The target is a sortase from Nocardioides.

Target sequence: MPASADTSAAATKAVPSDGTPRDARLTIRAVGIHRLPVIAYRGKTDDAPGTRIQNRGIAAASNGPQGGTGPGGIGNYQVAAHRTSHGGVFRHTPSLHRGDKVIVDVRRWRYVYVVKKTRWVSFRSAKSLRAQRAEVPGHPGQKATRAYITISTCATPEDHARGNYWTDSLGNPEHRIDKVGVLVARLPNPFWKPQQR

Starting nanobody (numbered sequentially, not by an antibody scheme): QVQLQESGGGLVQAGGSLRLSCAASGTISSILSMGWYRQAPGKEREFVATILINGSTLYADSVKGRFTISRDNAKNTVYLQMNSLKPEDTAVYYCAVPPWVPGSDTELDDYWGQGTQVTVSS

Structure prediction before any mutation:
């Protein structure tokens, strides 16, 4: 029996969620992330509330007018975590390649995204920030018809290697490395336990 | 810009071994990791192994215990030692390096090699 043959043939099609913000678990095997907690909150990427969540050594998912959608939802599910501090759980996410899978488990569903592109984001550019936070990542003003994920982390080592030691008032470097994925499947969550009566 | 050259593929009997190489050249000062992927006919490309900048290694479940990734930093070369090969390992093997260091808010492409064929006969 083939080692890899059963996943795409058995998978439920890319059925988006209703976009409700919810806490979730993140798995990205290509960079050694396994069931990392993702805490939903109202805000925008890398604001103070999101930073407090990230300081727990976990990921934060912003939602609201300048935030994103919930897990599996049409729009931009924006997930951020620290690169080098507080355990650096996104230390290796810049190593993701096109085709790598990003798995988000929430309640009874497993949402599978596939990485499509990398974006270099400057927090010193309002245009760059609007593009990061847009419904369609990179395309502000375009209405989303697909479910996207943005996996975002600080580019501190890359900025420093280029002589860029600028920081904002929260101590963040200028740049982010974002991995953008598109939802390709919804599967049953293998960790979901049916309610006992 | 980075250029990747795979080598070491070929035909081998089940149970045999092969060692793939991936040499990187060009503007390489910011390589974060190097990874191996494979694609069998009619299938999607799948992750095989990666070696991260700090030397940590990660493997797909289907190859754990049989494949070993390693790096020679002096040569900017990554190796994939493939032992106990099975017919299911038959595929084109690609190495990849994630993009690094742009100065703008633009879409970036990964760097991929041309691939090397591995065929495992029974």
């Amino acid at each position: 029996m083939p080692a890899s043959a059963d996943t795409s043939a058995a998978a439920t099609k890319a059925v988006p969620s209703d976009g409700t913000p919810r806490d979730a678990r993140l798995t990205i095997r290509a960079v050694g992330i396994h069931r990392l907690p993702v805490i939903a909150y109202r805000g925008k990427t890398d604001d103070a509330p999101g930073t407090r969540i990230q300081n727990r050594g976990i990921a934060a998912a912003s939602n609201g007018p300048q935030g994103g959608t919930g897990p599996g939802g049409i729009g931009n599910y924006q997930v951020a975590a620290h690169r080098t501090s507080h355990g650096g759980v996104f230390r290796h996410t810049p190593s993701l390649h096109r085709g790598d899978k990003v798995i988000v488990d929430v309640r009874r569903w497993r949402y599978v995204y596939v990485v499509k592109k990398t974006r270099w984001v400057s927090f010193r550019s309002a245009k760059s920030l609007r593009a990061q936070r847009a419904e369609v990542p990179g395309h502000p003003g375009q209405k989303a018809t697909r479910a996207y994920i943005t996996i975002s982390t600080c580019a501190t080592p890359e900025d420093h290697a280029r002589g860029n030691y600028w920081t904002d008032s929260l101590g963040n470097p200028e740049h982010r490395i974002d991995k953008v994925g598109v939802l390709v499947a919804r599967l049953p969550n293998p960790f979901w336990k049916p309610q006992q009566r | 810009q980075v250029q990747l050259q795979e080598s070491g593929g070929g035909l081998v009997q089940a149970g045999g071994s092969l060692r793939l190489s991936c040499a990187a050249s060009g503007t390489i000062s910011s390589i974060l990791s190097m990874g191996w992927y494979r694609q069998a006919p009619g299938k999607e490309r799948e992750f095989v192994a990666t070696i991260l900048i700090n030397g940590s290694t990660l493997y797909a479940d289907s190859v754990k215990g049989r494949f070993t990734i390693s790096r020679d930093n002096a040569k900017n070369t990554v190796y994939l030692q493939m032992n106990s090969l099975k017919p299911e390992d038959t595929a084109v093997y690609y190495c990849a390096v994630p993009p690094w260091v742009p100065g703008s808010d633009t879409e970036l492409d990964d760097y991929w090699g041309q691939g090397t064929q591995v065929t495992v006969s029974s």

All structures here are models, and every statement about binding is a prediction drawn from them rather than a measurement.

## Trial 1: V97N

V97N made a CDR3 valine polar in the starting design, which had no reliable placement on the target. The mutant was predicted to underperform the start, which remained the running best. It could not be placed reliably either, so no contacts explain the result.

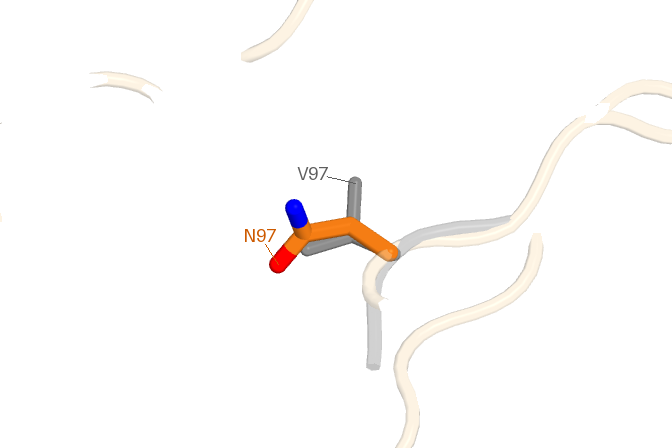
V97N, with the old binder overlaid on the new pose: old side chain gray, new one orange, and no target residue (blue in close-ups) near enough to draw. Only one of the repeated predictions is pictured each time, with dashes for its possible hydrogen bonds; the discussion ignores those that don't recur across predictions.

## Trial 2: V101F + L108V

This pair enlarged one CDR3 side chain and shortened another, neither with defined contacts beforehand. It left the nanobody a stronger predicted binder and became the running best. F101 lay against target T118 and W120, with a backbone hydrogen bond to R162. Binder V108 rested on target T118, and their backbones hydrogen-bonded. Aromatic packing and strand-like pairing probably anchored the loop, though neither mutation can be credited alone.

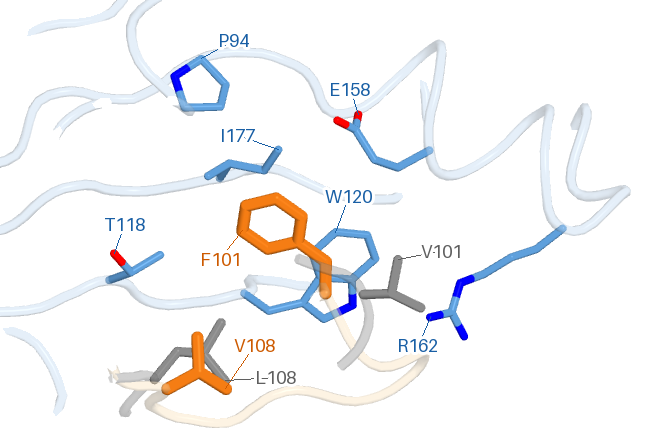
V101F + L108V among target residues including T118, W120 and R162.

## Trial 3: D105T

D105T removed a CDR3 charge that formed a salt bridge with target R119; the aspartate also touched and hydrogen-bonded to target S128. On this prediction, binding would be about the same, and D105 stayed. The threonine only grazed target W120. The lost polar contacts may have been worth little more than contact with water.

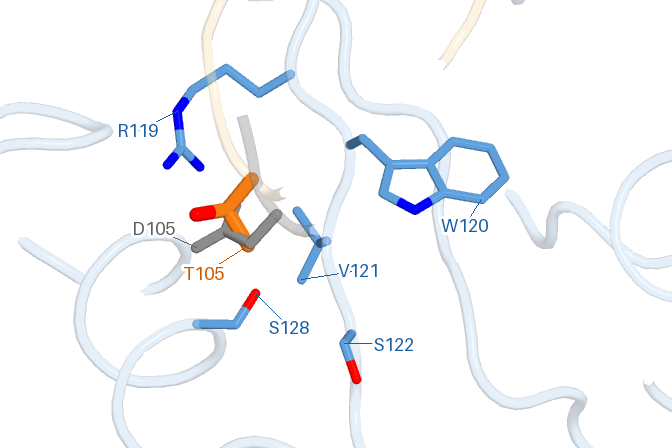
D105T beside target R119, W120 and S128.

## Trial 4: F101L + S104Y

In CDR3, F101 had covered target T118 and W120, while S104 just brushed W120. With F101L + S104Y, predicted affinity was lost, and the pair was dropped. L101 barely reached target R162, and Y104 engaged W120 no more than serine had. Losing the ring at 101 is the likelier cause, although it was not tested alone.

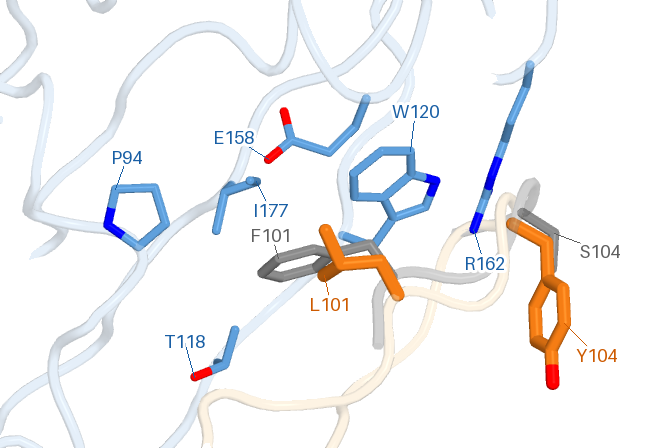
F101L + S104Y with target T118, W120 and R162.

## Trial 5: L58G

L58G deleted a CDR2 side chain that sat against target V31 and G32. The modelled binder fell short of the running best, so leucine stayed. Glycine only skimmed target H92, and the pose shifted. Binder L32 and T50 gained packing, but binder S33, Y37 and E107 lost interactions with target S95, D100 and R119, respectively. The leucine probably helped set the nanobody's orientation.

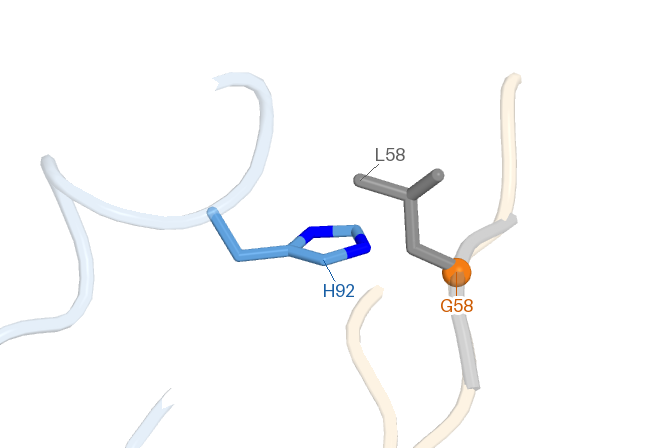
L58G near target H92, with the old binder overlaid on the new pose.

## Trial 6: L52P + D105N

These mutations replaced CDR2's L52, which leaned on target H92, and CDR3's D105, the partner of target R119 and S128. They left a weaker predicted binder and were discarded. No dependable pose remained. Proline may have distorted CDR2, but its effect cannot be separated from that of D105N.

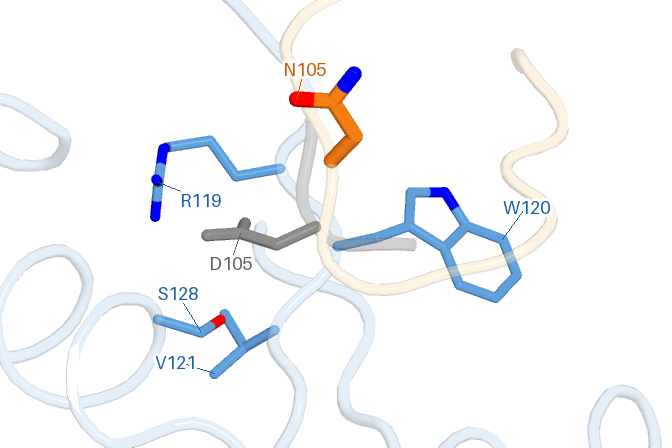
D105N with target R119, W120 and S128.

## Trial 7: A96V

A96V added bulk at the base of CDR3, where alanine touched target H97. The prediction was for weaker binding, so alanine stayed. Valine still met H97, and binder L32 gained target E158, but binder P98 lost its packing on target S95. The branched side chain may have nudged a snug region out of position.

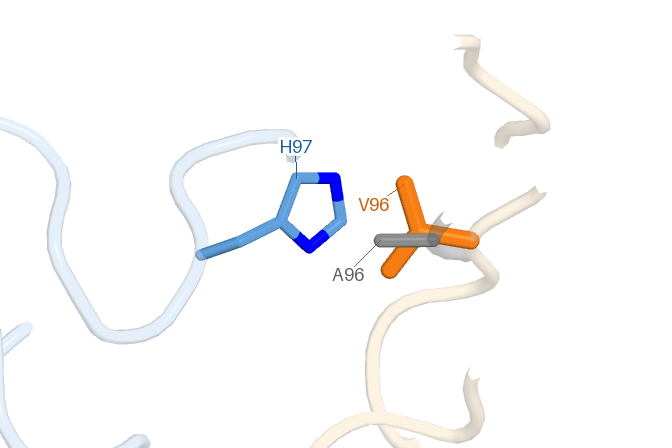
A96V next to target H97.

## Trial 8: T106P

T106P altered a CDR3 residue whose backbone hydrogen-bonded to that of target W120. Predicted affinity fell sharply, and the mutation was rejected. The nanobody could no longer be placed with confidence. Proline has no amide hydrogen and restricts backbone angles, so it probably disrupted the pairing with the target strand.

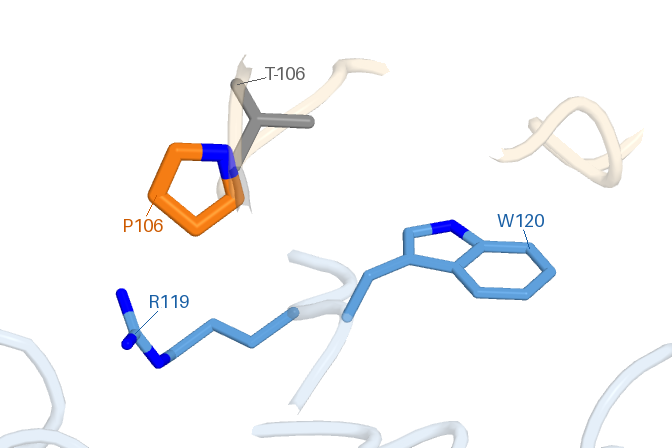
T106P alongside target R119 and W120.

## Trial 9: V108F

V108F put a ring where the CDR3 valine packed and paired with target T118. The variant was predicted to underperform the running best and was set aside. F108 kept those contacts and reached target W120, but binder F101 lost its hold there. The two phenylalanines apparently competed for one surface.

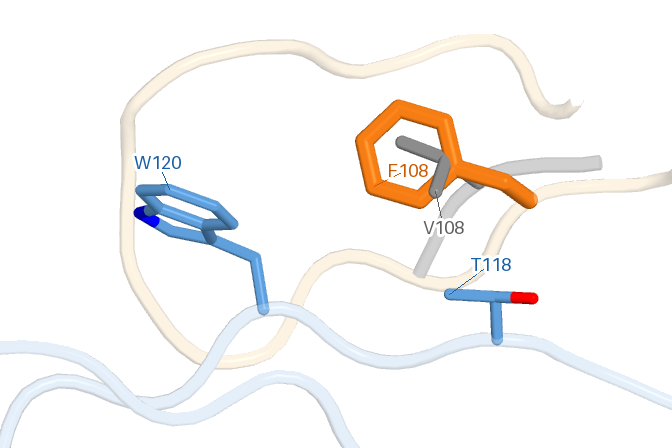
V108F with target T118 and W120.

## Trial 10: W100N

W100N replaced a CDR3 tryptophan that had no consistent target contact. It left the nanobody a stronger predicted binder and was carried forward. Asparagine made no lasting contact either, and binder D105 lost its salt bridge to target R119, so the contacts do not explain the gain. A small polar residue may simply suit this part of the loop.

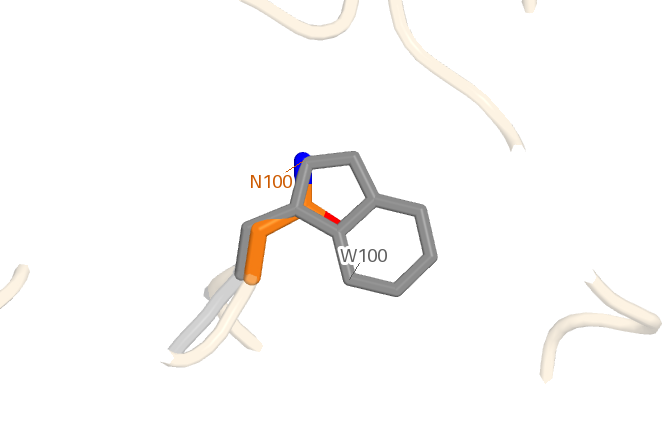
W100N, with no target residue close enough to draw.

## Trial 11: L52E

L52E introduced a charge where the CDR2 leucine rested on target H92. On this prediction, binding would be weaker, and the running best was unchanged. Glutamate kept the packing and hydrogen-bonded to target H92 and S95, while target E158 traded contact with binder F101 for binder L32. The new bonds perhaps did not repay the cost of stripping water from a carboxylate in this pose.

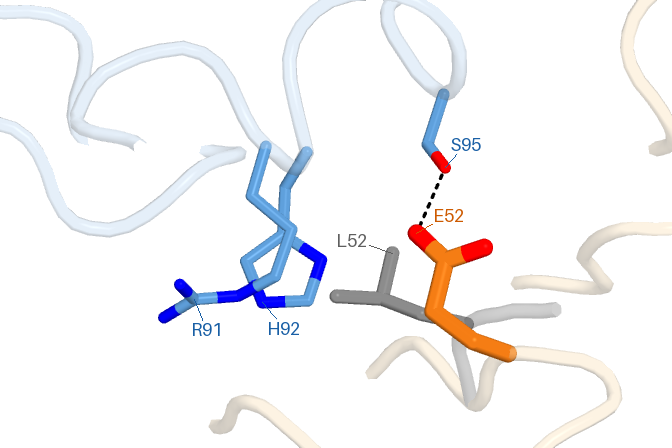
L52E near target R91, H92 and S95, with the old binder overlaid on the new pose.

## Trial 12: G103R

G103R added a long, positive side chain to a CDR3 position that lightly touched target W120 and R162. Modelled affinity was lost, so glycine stayed. Arginine made only glancing contact with those residues and target H175, and binder F101 left target E158. The loop may need glycine's flexibility, or the charge may sit poorly near target R162.

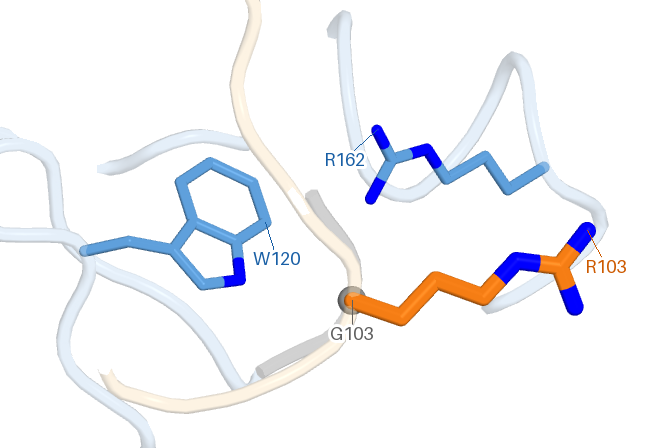
G103R beside target W120 and R162.

## Trial 13: S104A + E107R

In CDR3, S104 hardly touched target W120, whereas E107 lay against target K117 and R119 and formed salt bridges with both. The double mutant was predicted to fall far below the running best and was dropped. Neither new residue held a contact. Binder A96 gained a backbone hydrogen bond to target H97, but binder D105 lost target S128 and binder V108 lost its backbone bond to target T118. Charge reversal beside basic residues is the likely culprit, though S104A came with it.

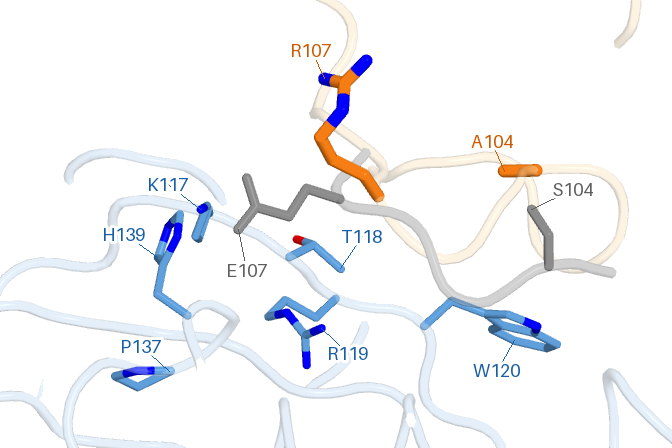
S104A + E107R with target K117, T118, R119 and W120.

## Trial 14: L58Q + F101I

CDR2's L58 had contacted target V31 and G32, and CDR3's F101 had nestled among target T118, W120, E158 and I177. L58Q + F101I left a much weaker predicted binder and was not kept. Q58 lay against target R29, A30 and G32, I101 scarcely reached target W120, and binder K64 came close to the like-charged target R29. Weakening both hydrophobic anchors could explain the drop, with each one's share unknown.

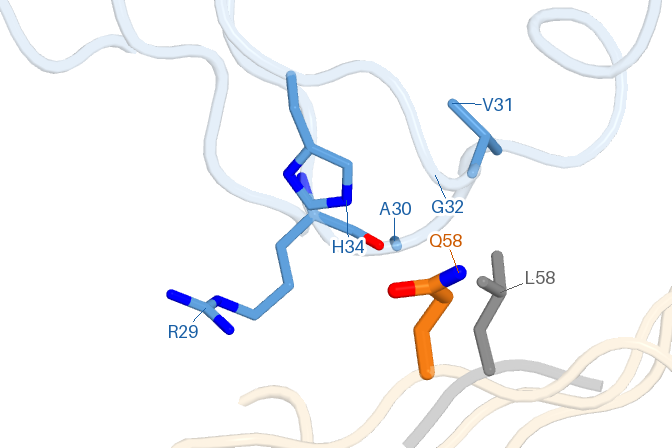
L58Q among target R29, A30, V31 and G32.

## Trial 15: L52E + P98M

This trial combined the CDR2 glutamate with a CDR3 methionine; L52 had touched target H92, and P98 target S95. On this prediction, binding would be much stronger, and the pair became the running best. E52 again hydrogen-bonded to target H92 and S95, while M98 packed against target H97 and T118. The pose shifted: binder L58, D105 and D110 gained interactions with target H92, V121 and R98, respectively, while binder P99 left target T118 and binder F101 left target E158.

L52E alone had been unfavorable on the same background, so adding P98M made the difference, perhaps by freeing the backbone and filling space that proline could not reach. Whether M98 needs E52 was not tested.

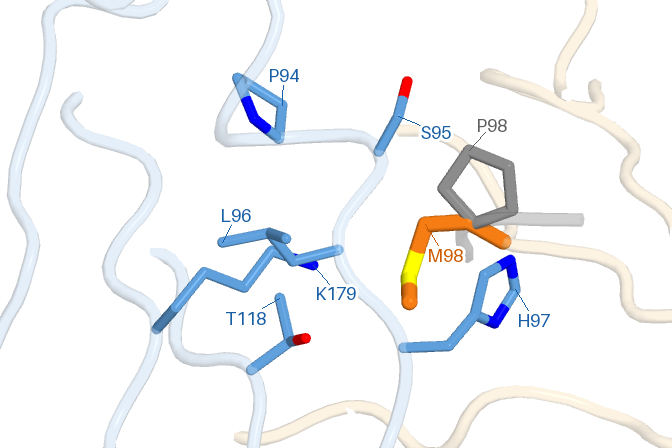
P98M with target S95, H97 and T118.

## Trial 16: D105T + V108H

In CDR3, D105 now lay against target V121, S122 and S128, hydrogen-bonding to S128, and V108 against target T118 and W120. With D105T + V108H, much predicted affinity was lost, and the pair was rejected. T105 retained only packing on S128, and H108 only the backbone bond to T118. Binder F101 lost target R162 and H175, and a hydrogen bond to target H97 passed from binder D110 to binder Y37. The earlier tolerance of D105T casts suspicion on histidine, but aspartate may have mattered more in the shifted pose.

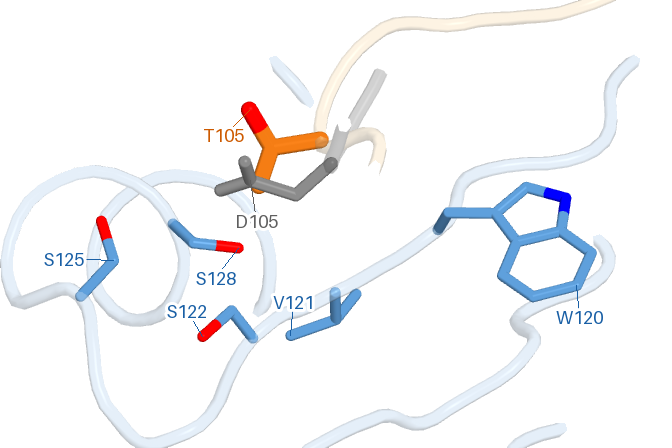
D105T near target V121, S122 and S128.

## The final design and what the target wants

The overall best came from trial 15. It carried L52E + P98M + W100N + V101F + L108V, had a confidently modelled interface, and was predicted to bind far better than the start.

Final sequence: QVQLQESGGGLVQAGGSLRLSCAASGTISSILSMGWYRQAPGKEREFVATIEINGSTLYADSVKGRFTISRDNAKNTVYLQMNSLKPEDTAVYYCAVMPNFPGSDTEVDDYWGQGTQVTVSS

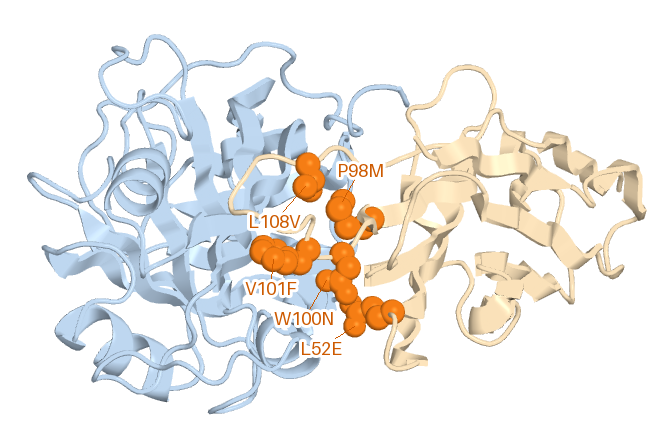
The final complex, with the target pale blue, the binder pale orange and side chains that differ from the start as orange spheres.

The predictions favor a CDR3 that pairs with the target's strand, using the backbones of binder T106 and V108 to meet target W120 and T118. Around that pairing, they favor an acidic residue at 107 facing target K117 and R119, a compact hydrophobe at 108, an aromatic ring at 101 on target W120, and methionine at 98 against target H97 and T118. Small residues were preferred at binder positions 96 and 103, and asparagine over tryptophan at 100.

In CDR2, they favor leucine at 58, while glutamate at 52 fared well only alongside M98. Binder Y37, D110 and W112 also gathered around target H97, though they were never mutated.

The predictions argue against proline in the paired segment, a positive charge at 107, bulky rings at 108, and probably aliphatic replacements at 101. An added contact was no guarantee of better modelled binding, particularly when it displaced an existing one.